# Questions for a nanobody facing a four-helix bundle

What would you put opposite a histidine that sits on a helix, with greasy side chains and a few charged ones around it? That is the problem posed by our target, a bacterial four-helix bundle protein, whose sequence may be one domain of something larger.

Target sequence: MNYEELNVFKESHKFVLEIYKITETFPNEEKFRLVDQLIRASYSIPSNIAEGNSRNTTKDYINYLYNARGSANEIKYFLLLSKDLGYISMERYLELKTKIEDIIKMLNGLINSLKRKI

The binder is a nanobody of 112 residues, numbered straight along the chain.

Starting binder sequence: EVQLVESGGGLVQAGGSLRLSCVASGITVEDSMLAWYRQPPGNERDWVATIIGPFILYADSVKGRFTVSRDNAKNTLYLQMNSLEPEDTATYYCWDYRNRIWGQGTLVTVSS

The two are predicted to dock like this:
């Protein structure tokens, strides 16, 4: 496991903790709706990195990283929806959006690095 | 049904060591994203450590003193706590990210 893999895992995990924290303030009726979707998508990023890292082939690893990136893109929409519904401020939305976009950049970098090995 | 049961808490002197256990059912610790959290008296729960696959992350406050491990045959997650300090006094919880399930907790008291 190299620094690039560890760094994207670490940043995505920090993001997971942040999502769990911020969704505590969402209305109770969202617990099994928007909150559930945000938490699932956020958890899926480090989970797919870890699962892909355990695979025998680089091609399989890349496929799991595609899934992680897909979850990161879902989060961008759920954050926008959370802002539009008034659950998070514009300022908070922009902060979280920047963080998830940075995670997407790290995933793209890792994917490209792995593609050079196949 | 997913269930997490913590044990191994107790009273220990500063500088001492203690090992906590979290026995899981309804999931396999080998395949799960799991964490240790702690709640100091009168405070919010604080993240301590996370483990999934080959990845383990620690909070800065415990890094170098605490070690997470698994026993897959016993379906158990461990937290080895060394060089304990009074600020480590808390109820310690095991957490399953996927199912959002807490254990009931185990109390650790570190006396000076």
């Amino acid at each position: 496991m190299n620094y690039e893999e560890l760094n994207v895992f670490k940043e995505s995990h920090k993001f997971v903790l942040e999502i769990y924290k911020i969704t505590e303030t969402f209305p109770n009726e969202e617990k099994f709706r928007l909150v559930d979707q945000l938490i699932r998508a956020s958890y899926s990023i480090p989970s797919n990195i870890a699962e892909g890292n355990s695979r025998n082939t680089t091609k399989d690893y890349i496929n799991y990283l595609y899934n992680a990136r897909g979850s990161a893109n879902e989060i961008k929409y759920f954050l926008l929806l959370s802002k539009d519904l008034g659950y998070i401020s514009m300022e908070r939305y922009l902060e979280l959006k920047t963080k998830i976009e940075d995670i997407i950049k790290m995933l793209n970098g890792l994917i490209n690095s792995l593609k050079r090995k196949i | 049904e997913v269930q997490l049961v913590e044990s191994g808490g107790g009273l220990v002197q500063a500088g001492g060591s203690l090992r906590l256990s979290c026995v899981a059912s309804g999931i396999t610790v080998e395949d799960s994203m799991l964490a240790w959290y702690r709640q100091p008296p009168g405070n919010e729960r604080d993240w301590v450590a996370t483990i999934i696959g080959p990845f383990i992350l620690y909070a800065d406050s415990v890094k170098g003193r605490f070690t997470v491990s698994r026993d897959n045959a016993k379906n158990t997650l461990y937290l080895q706590m060394n060089s304990l300090e009074p600020e480590d006094t808390a109820t310690y919880y095991c957490w399953d990210y996927r199912n959002r399930i807490w254990g009931q907790g185990t109390l650790v008291t570190v006396s000076s």

The histidine is the target's His13. In the starting model the binder's Thr50 hydrogen-bonds to it and Trp47 and Leu57 pack against it, while Tyr97 does both. Around it lie greasy target residues such as Leu6, Phe9, Leu17 and Ala50, the aromatic Tyr20 and Tyr43, and the acidic Asp36. The binder's Phe55, in its second loop (CDR2), rests among Met1, Leu6, Phe9, Ile49, Ala50 and Asn53. Its Arg100, in the third loop (CDR3), forms a salt bridge with Asp36.

Everything here, structures and outcomes alike, is computed at the modelled interface; nothing has been measured. In each round, swaps are made on the best design so far, the incumbent.

1. If you tried Phe55→Gln in CDR2 together with Tyr97→Ser and Arg98→Val in CDR3, what outcome for binding would you anticipate? A steep decline is predicted, and the incumbent stays. Phe55 fills a largely greasy patch, Tyr97 packs on Val16, Leu17, Tyr20 and Tyr43 of the target, and Arg98 lies on Tyr43. With all three replaced, the model no longer settles on a reliable way of docking. Losing two aromatic rings at once is a likely reason, though the swaps can't be judged separately.

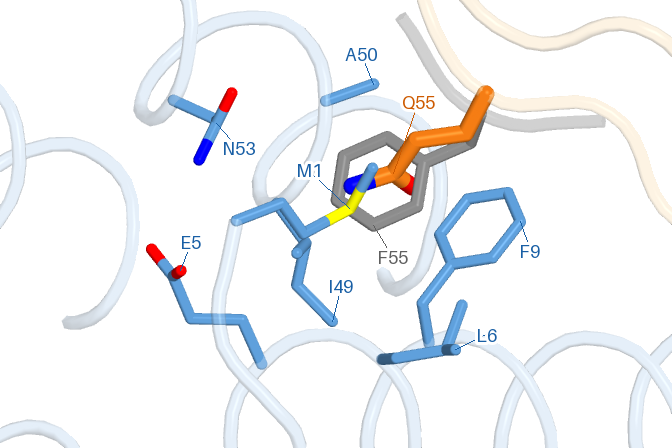
Phe55→Gln, laid onto the earlier design's pose, with the target's Met1, Leu6, Phe9, Ile49 and Ala50 nearby; old side chain gray, new one orange, target residues blue. In every panel, a dashed line is a polar contact in that particular model; the description keeps to bonds found in a majority of the models.

2. Does pairing Thr50→Asp with Leu57→Pro, both in CDR2, affect how the binder binds the target? It seems to: binding is predicted to weaken greatly, so neither swap is kept. Thr50 hydrogen-bonds to the target's His13 and packs on it; Leu57 covers Phe9, Lys10 and His13. The new pair gives no dependable pose. Proline restricts the backbone and may disturb the loop, but the round can't tell us which swap does the harm.

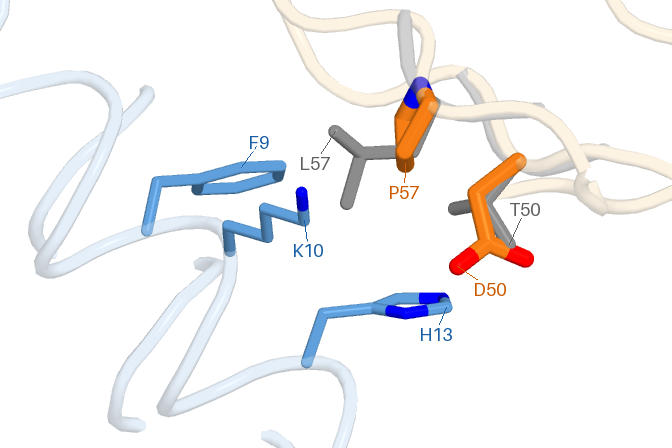
Leu57→Pro and Thr50→Asp, laid onto the earlier design's pose, beside the target's Phe9, Lys10 and His13.

3. Would one anticipate the Met33→Glu variant, changed only in the first loop (CDR1), to bind the target less well than the incumbent? Yes, much weaker binding is predicted, and methionine stays. Met33 packs on the target's Tyr43 and Pro46. With glutamate there, the predicted complex loses its definition. Since this swap stands alone, the loss belongs to it; a plausible reason is that a charged side chain is costly to bury against those two residues.

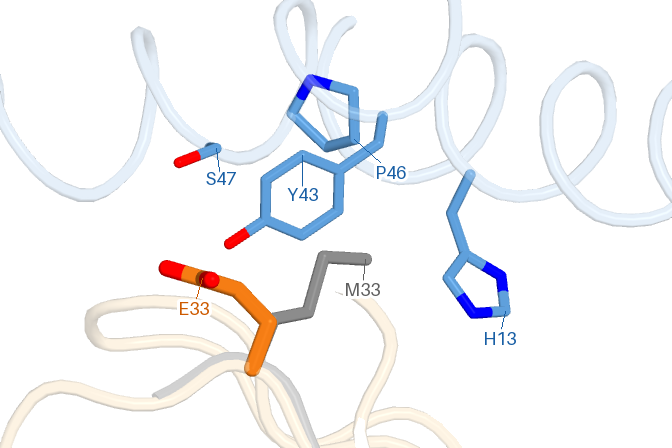
Met33→Glu, laid onto the earlier design's pose, near the target's His13, Tyr43, Pro46 and Ser47.

4. Suppose the only change is Ile52→Asn in CDR2: what would you anticipate for binding? A large decline, by prediction, and the incumbent is unchanged. Ile52 packs on the target's Phe9, Ser47 and Ala50. Asparagine is of similar size but polar, and the model can't place the variant with any confidence. The likely cost is giving up a greasy side chain beside Phe9 and Ala50.

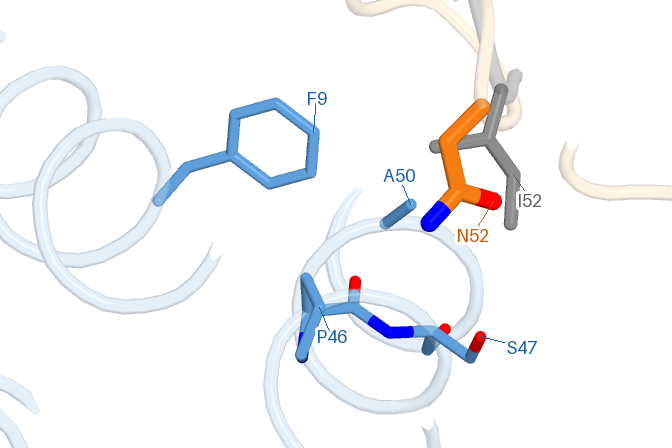
Ile52→Asn beside the target's Phe9, Pro46, Ser47 and Ala50.

5. Tell me whether Phe55→Arg, Tyr97→Leu and Arg100→Lys, made together, change how the binder binds. They seem to: a severe weakening is predicted, and all three are dropped. Phe55 gives up its greasy surroundings, Tyr97 its contacts with His13 and the tyrosines, and Arg100 its salt bridge with the target's Asp36, for no trustworthy pose in return. Lysine at least keeps the positive charge, so a charged arginine in Phe55's greasy setting is the easier suspect, but only a suspect.

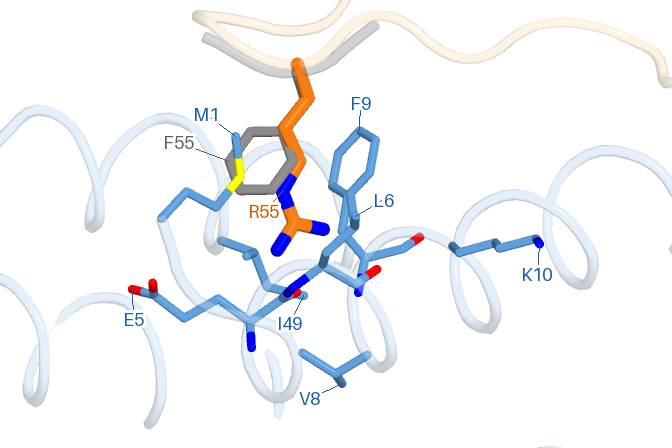
Phe55→Arg, laid onto the earlier design's pose, among the target's Met1, Leu6, Phe9, Lys10 and Ile49.

6. Would you anticipate weaker binding than the incumbent's from Leu57→Asn, Tyr97→Phe and Arg100→Tyr combined? Yes, far weaker, according to the prediction, and nothing is carried forward. Leu57 had packed on Phe9, Lys10 and His13 of the target, and Arg100 on Tyr20 and Ile39 as well as pairing with Asp36. The variant yields no clear docking. Tyrosine can't replace arginine's charge beside Asp36, which may matter here, though three swaps share the blame.

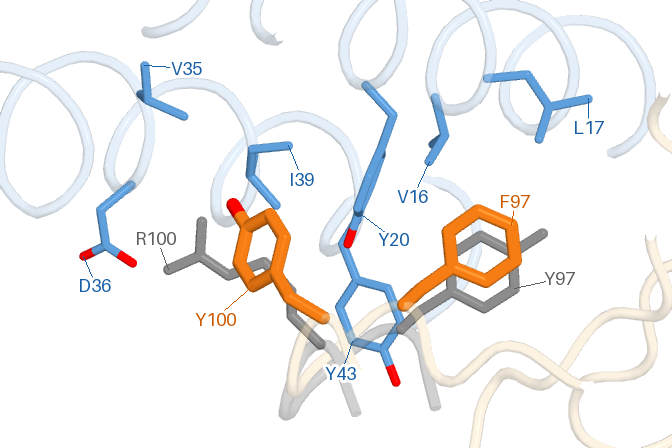
Tyr97→Phe and Arg100→Tyr beside the target's Leu17, Tyr20, Asp36, Ile39 and Tyr43.

7. Now take Leu57→Ser, Arg98→Lys and Arg100→Gly: what outcome for binding would you anticipate? Another large decline is predicted, and the incumbent holds. Leu57's packing, Arg98's contact with the target's Tyr43 and Arg100's salt bridge with Asp36 are all put at risk, and no firm pose emerges. Glycine has no side chain with which to meet Asp36, a reasonable partial explanation that this mixture can't confirm.

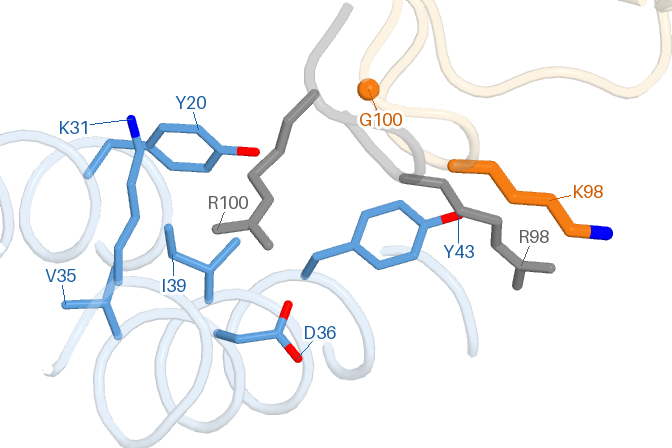
Arg100→Gly and Arg98→Lys near the target's Tyr20, Asp36, Ile39 and Tyr43.

8. Does Trp95→Tyr, a single swap in CDR3, affect how the binder binds the target? It seems to: binding is predicted to improve, and Tyr95 joins the incumbent. Trp95 packs on the target's Tyr20; Tyr95 still does, and adds a hydrogen bond to it. Yet Tyr97 loses its packing on Leu17 and its backbone hydrogen bond to Tyr20, and Arg100 no longer packs on Tyr20. The new hydrogen bond may help, but the contacts don't fully account for the gain.

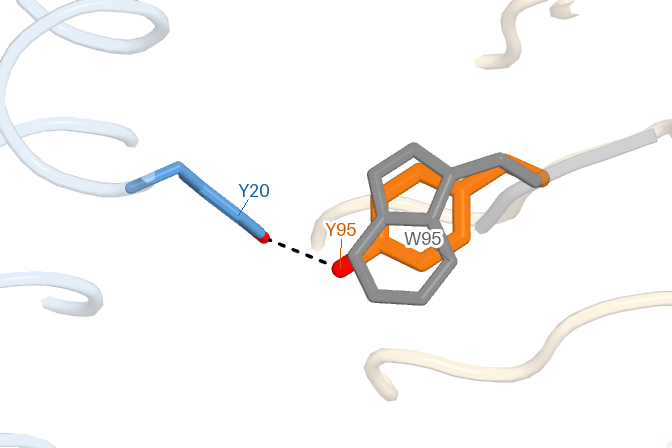
Trp95→Tyr facing the target's Tyr20.

9. Would Thr50→Asn with Arg98→Met be anticipated to bind less well than this new incumbent? Yes, much less well, the prediction says, and both are set aside. Thr50 hydrogen-bonds to the target's His13, and Arg98 packs on Tyr43; the variant has no well-defined pose. Asparagine can also form hydrogen bonds, so the old contacts alone don't explain the size of the loss, nor which swap causes it.

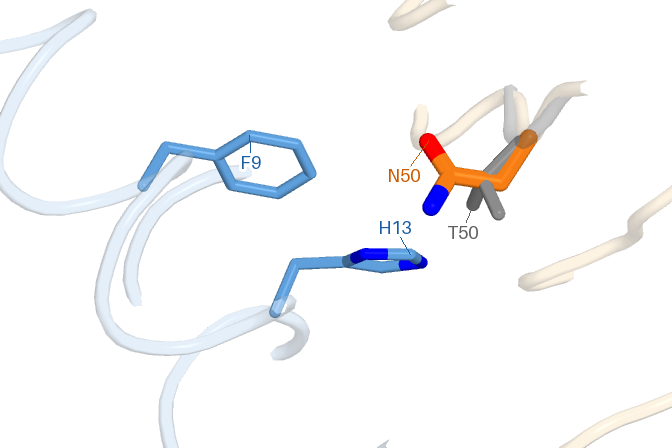
Thr50→Asn, laid onto the earlier design's pose, beside the target's Phe9 and His13.

10. If Phe55→Asp and Arg100→Tyr went in together, what would you anticipate? A sharp decline in predicted binding, leaving the incumbent in place. Phe55 still sits among Met1, Leu6, Phe9, Ile49, Ala50 and Asn53 of the target, while Arg100 pairs with Asp36 despite having the target's Arg40 close by. Neither arrangement survives in a believable pose. Aspartate is small and charged, a poor stand-in for a greasy ring, though Arg100→Tyr may contribute too.

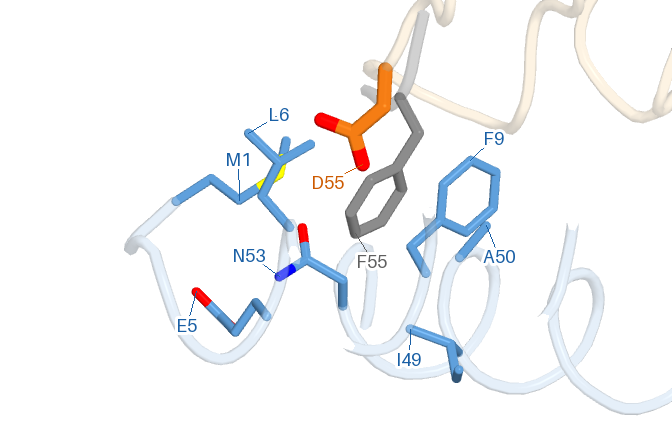
Phe55→Asp, laid onto the earlier design's pose, among the target's Met1, Leu6, Phe9, Ile49 and Ala50.

11. Tell me whether Pro54→Ile, Leu57→Glu and Arg98→Lys together alter binding. They seem to: it is predicted to weaken drastically, so the incumbent remains. Pro54 packs on the target's Met1, Leu57 on Phe9, Lys10 and His13, and Arg98 on Tyr43. Afterwards no pose can be relied on. Glutamate could in principle attract Lys10, but it gives up leucine's greasy contact with Phe9, which may be the larger matter.

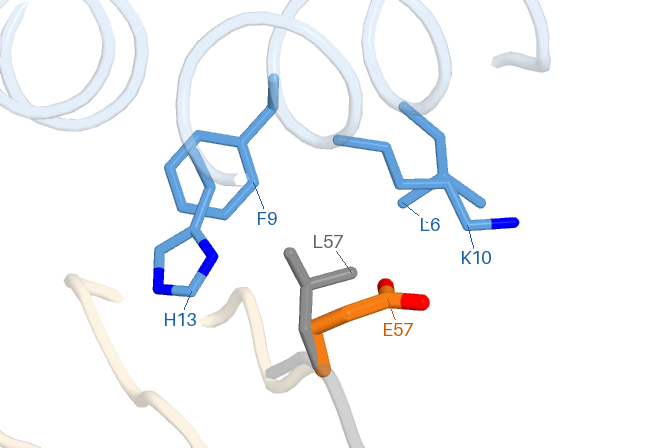
Leu57→Glu, laid onto the earlier design's pose, near the target's Leu6, Phe9, Lys10 and His13.

12. Would one anticipate Pro54→Gly plus Tyr97→Phe to bind less well than the incumbent? No; better binding is predicted, and both swaps are carried forward. Gly54 keeps only a slight touch on the target's Met1. Phe97 gives up the hydrogen bond to His13 but packs on Val16, Leu17, Tyr20 and Tyr43, and its backbone hydrogen-bonds to Tyr20. Elsewhere, Phe55 loses Leu6 and Tyr95 its hydrogen bond, while Arg100 regains Tyr20. Wider greasy packing by Phe97 may help, but the two swaps aren't separated.

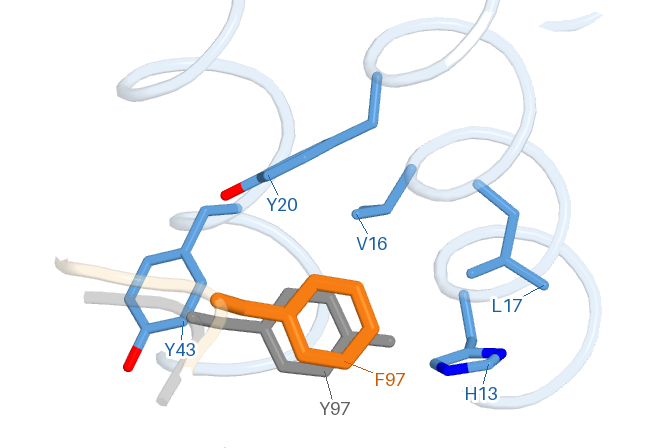
Tyr97→Phe with the target's His13, Val16, Leu17, Tyr20 and Tyr43.

13. What if Ile52→Leu is combined with Tyr95→Trp, which restores the original residue at 95? Essentially no change is predicted, and the incumbent stays. Leu52 packs on the target's Phe9 and Ala50 but not Ser47; Trp95 packs on Tyr20, as Tyr95 did; Phe55 picks up Leu6. Both swaps keep the broad character of the side chain, greasy at 52 and aromatic at 95, which fits the level result.

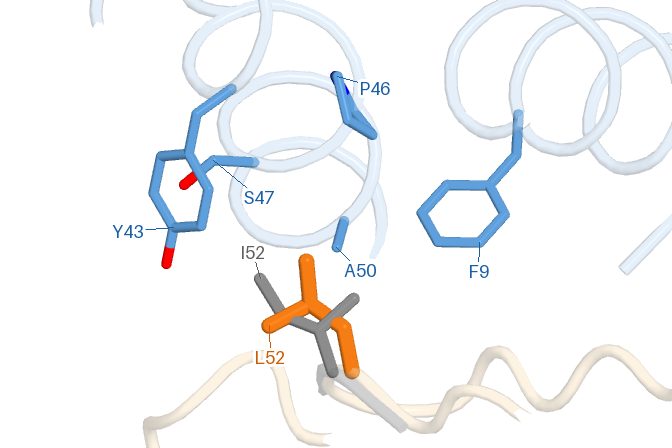
Ile52→Leu beside the target's Phe9, Tyr43, Pro46, Ser47 and Ala50.

14. Does Ile52→Leu on its own affect how the binder binds? It doesn't appear to: predicted binding is about the same, and isoleucine is retained. Leu52 packs on the same target residues, Phe9, Ser47 and Ala50, and Phe55 again reaches Leu6. The two side chains are equally large and greasy, so near-equivalence is unsurprising.

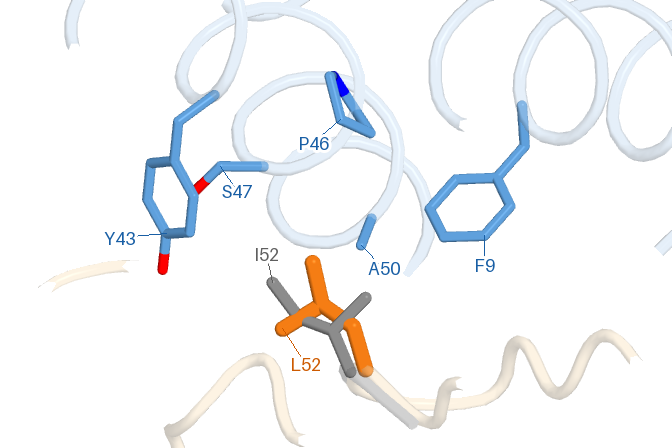
Ile52→Leu alone, with the target's Phe9, Pro46, Ser47 and Ala50.

15. Would Asp31→Thr and Met33→Phe in CDR1, joined by Ile52→Leu, be anticipated to bind less well than the incumbent? No; better binding is predicted, and all three are adopted. Residue 31 has no steady target contact before or after. Phe33 keeps Tyr43 and Pro46 and adds His13; Leu52 adds Pro46; Phe55 adds Leu6. Against that, Phe97 loses Tyr43 and Arg100 loses Tyr20. Phenylalanine's broader aromatic surface may help, but its share can't be separated from that of Asp31→Thr or of the combination.

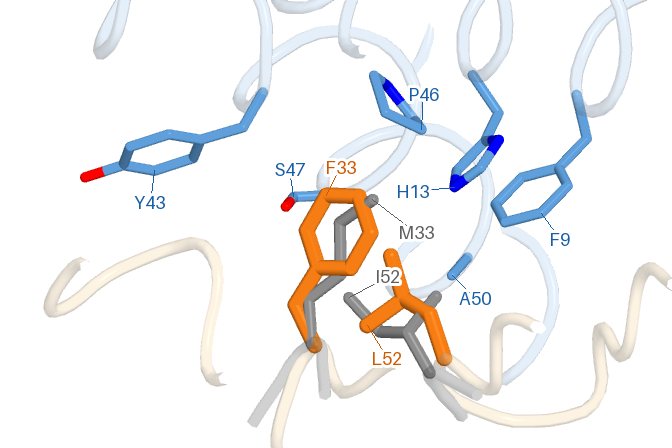
Ile52→Leu and Met33→Phe near the target's Phe9, His13, Tyr43, Pro46 and Ala50.

16. If you tried Phe55→Leu, Leu57→Ile and Phe97→Asn in one design, what would you anticipate? A heavy decline is predicted, and the incumbent survives. Phe55 and Leu57 hold the greasy patch around the target's Phe9, while Phe97 packs on Val16, Leu17 and Tyr20. The variant's docking is left unresolved. Two of the swaps stay greasy, so polar asparagine in place of Phe97 is a natural suspect, though not an isolated one.

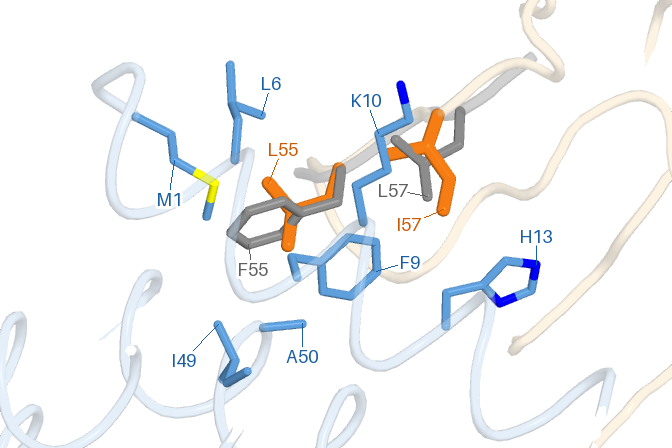
Phe55→Leu and Leu57→Ile among the target's Met1, Leu6, Phe9, Lys10 and His13.

17. Tell me whether Thr50→Arg, Gly54→Arg and Leu57→Ile, all in CDR2, change binding. They seem to: predicted binding falls far below the incumbent's, and none is kept. Thr50's hydrogen bond to the target's His13 and Leu57's packing give way to a pose too uncertain to read. Two bulky, charged arginines replace a small residue and a glycine, so crowding is a fair guess, with no single swap proven guilty.

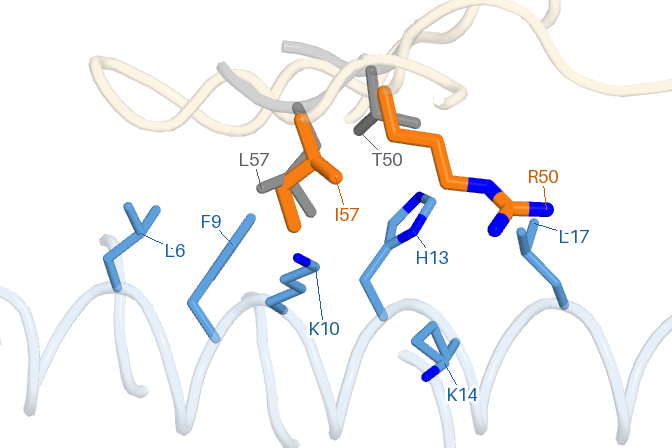
Leu57→Ile and Thr50→Arg, laid onto the earlier design's pose, near the target's Phe9, Lys10, His13 and Lys14.

18. Would Arg100→Glu alone be anticipated to bind less well than the incumbent? Yes, far less well is the prediction, and arginine stays. Arg100 pairs with the target's Asp36 and packs on Ile39; Glu100 instead sets a negative charge near that aspartate. New hydrogen bonds appear, from Tyr95 to Tyr20 and from Arg98 to Ser47 and the Tyr43 region, yet they don't rescue the design. Attraction turned to repulsion is the likely reason.

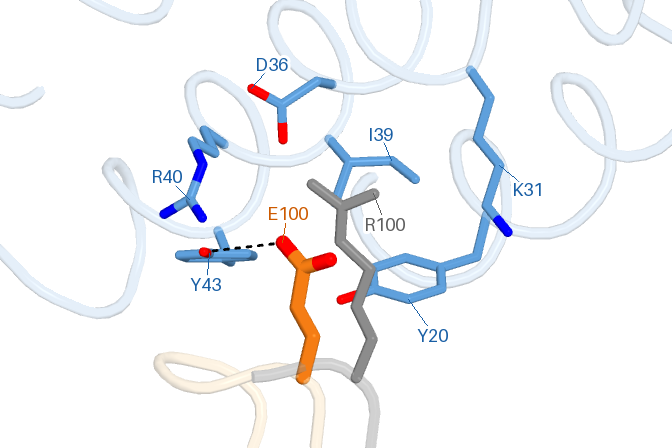
Arg100→Glu near the target's Lys31, Asp36, Ile39 and Arg40.

19. And Leu57→Phe, made alone: what outcome for binding? A large decline is predicted, so leucine remains. Leu57 packs on the target's Phe9, Lys10 and His13; Phe57 keeps only Lys10. Phe97 does gain His13, Arg98 gains a hydrogen bond to Ser47, and the binder's Lys63 no longer crowds Lys10 with its like charge. The bulkier ring probably fits this spot less well, though the contacts only partly explain so large a drop.

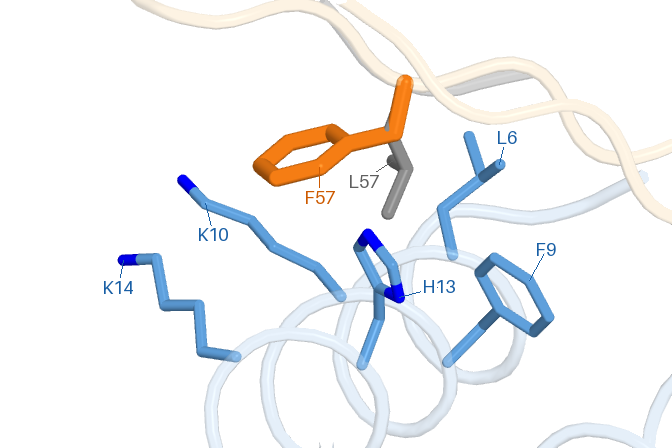
Leu57→Phe beside the target's Leu6, Phe9, Lys10 and His13.

The best design overall is therefore the incumbent from round 15, carrying Asp31→Thr, Met33→Phe, Ile52→Leu, Pro54→Gly, Trp95→Tyr and Tyr97→Phe. It is predicted to bind far better than the starting design.

Final binder sequence: EVQLVESGGGLVQAGGSLRLSCVASGITVETSFLAWYRQPPGNERDWVATILGGFILYADSVKGRFTVSRDNAKNTLYLQMNSLEPEDTATYYCYDFRNRIWGQGTLVTVSS

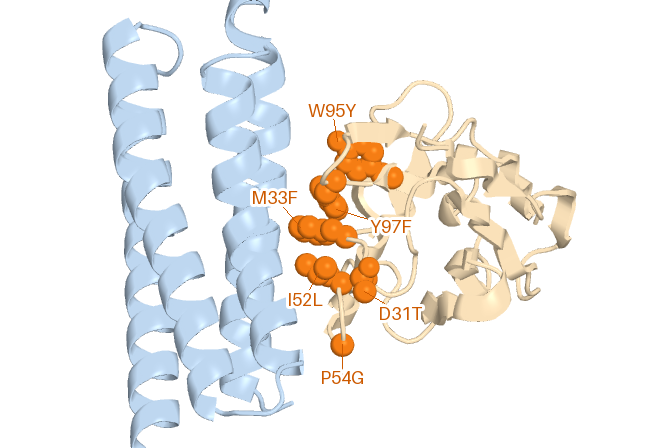
The whole final complex, target pale blue and binder pale orange, with the side chains that differ from the start as orange spheres.

So what does this target want from a binder? The predictions favor a greasy, well-fitted centre with one charged anchor at its edge. At 52, isoleucine and leucine serve about equally, while asparagine alone fails. At 33, a greasy side chain suits Tyr43 and Pro46 and glutamate does not; phenylalanine looks promising, but was tested only in company. At 57, leucine is the safe choice: phenylalanine alone costs a great deal, and every other replacement failed alongside other swaps.

Phe55 and Thr50 are best left alone, with the caution that their replacements always came in combination. At 97, an aromatic ring is favored, and phenylalanine appears in a winning pair. At 95, tyrosine beat tryptophan when tested alone, yet a later return to tryptophan alongside Ile52→Leu came out level, so the preference is modest. At 100, keep arginine facing Asp36: glutamate there is clearly penalized, while lysine never had a test of its own. Arg98 is also best kept, though its case rests on combinations alone. Above all, the predictions advise against putting charge or polarity where the target offers grease, and against a negative charge beside Asp36.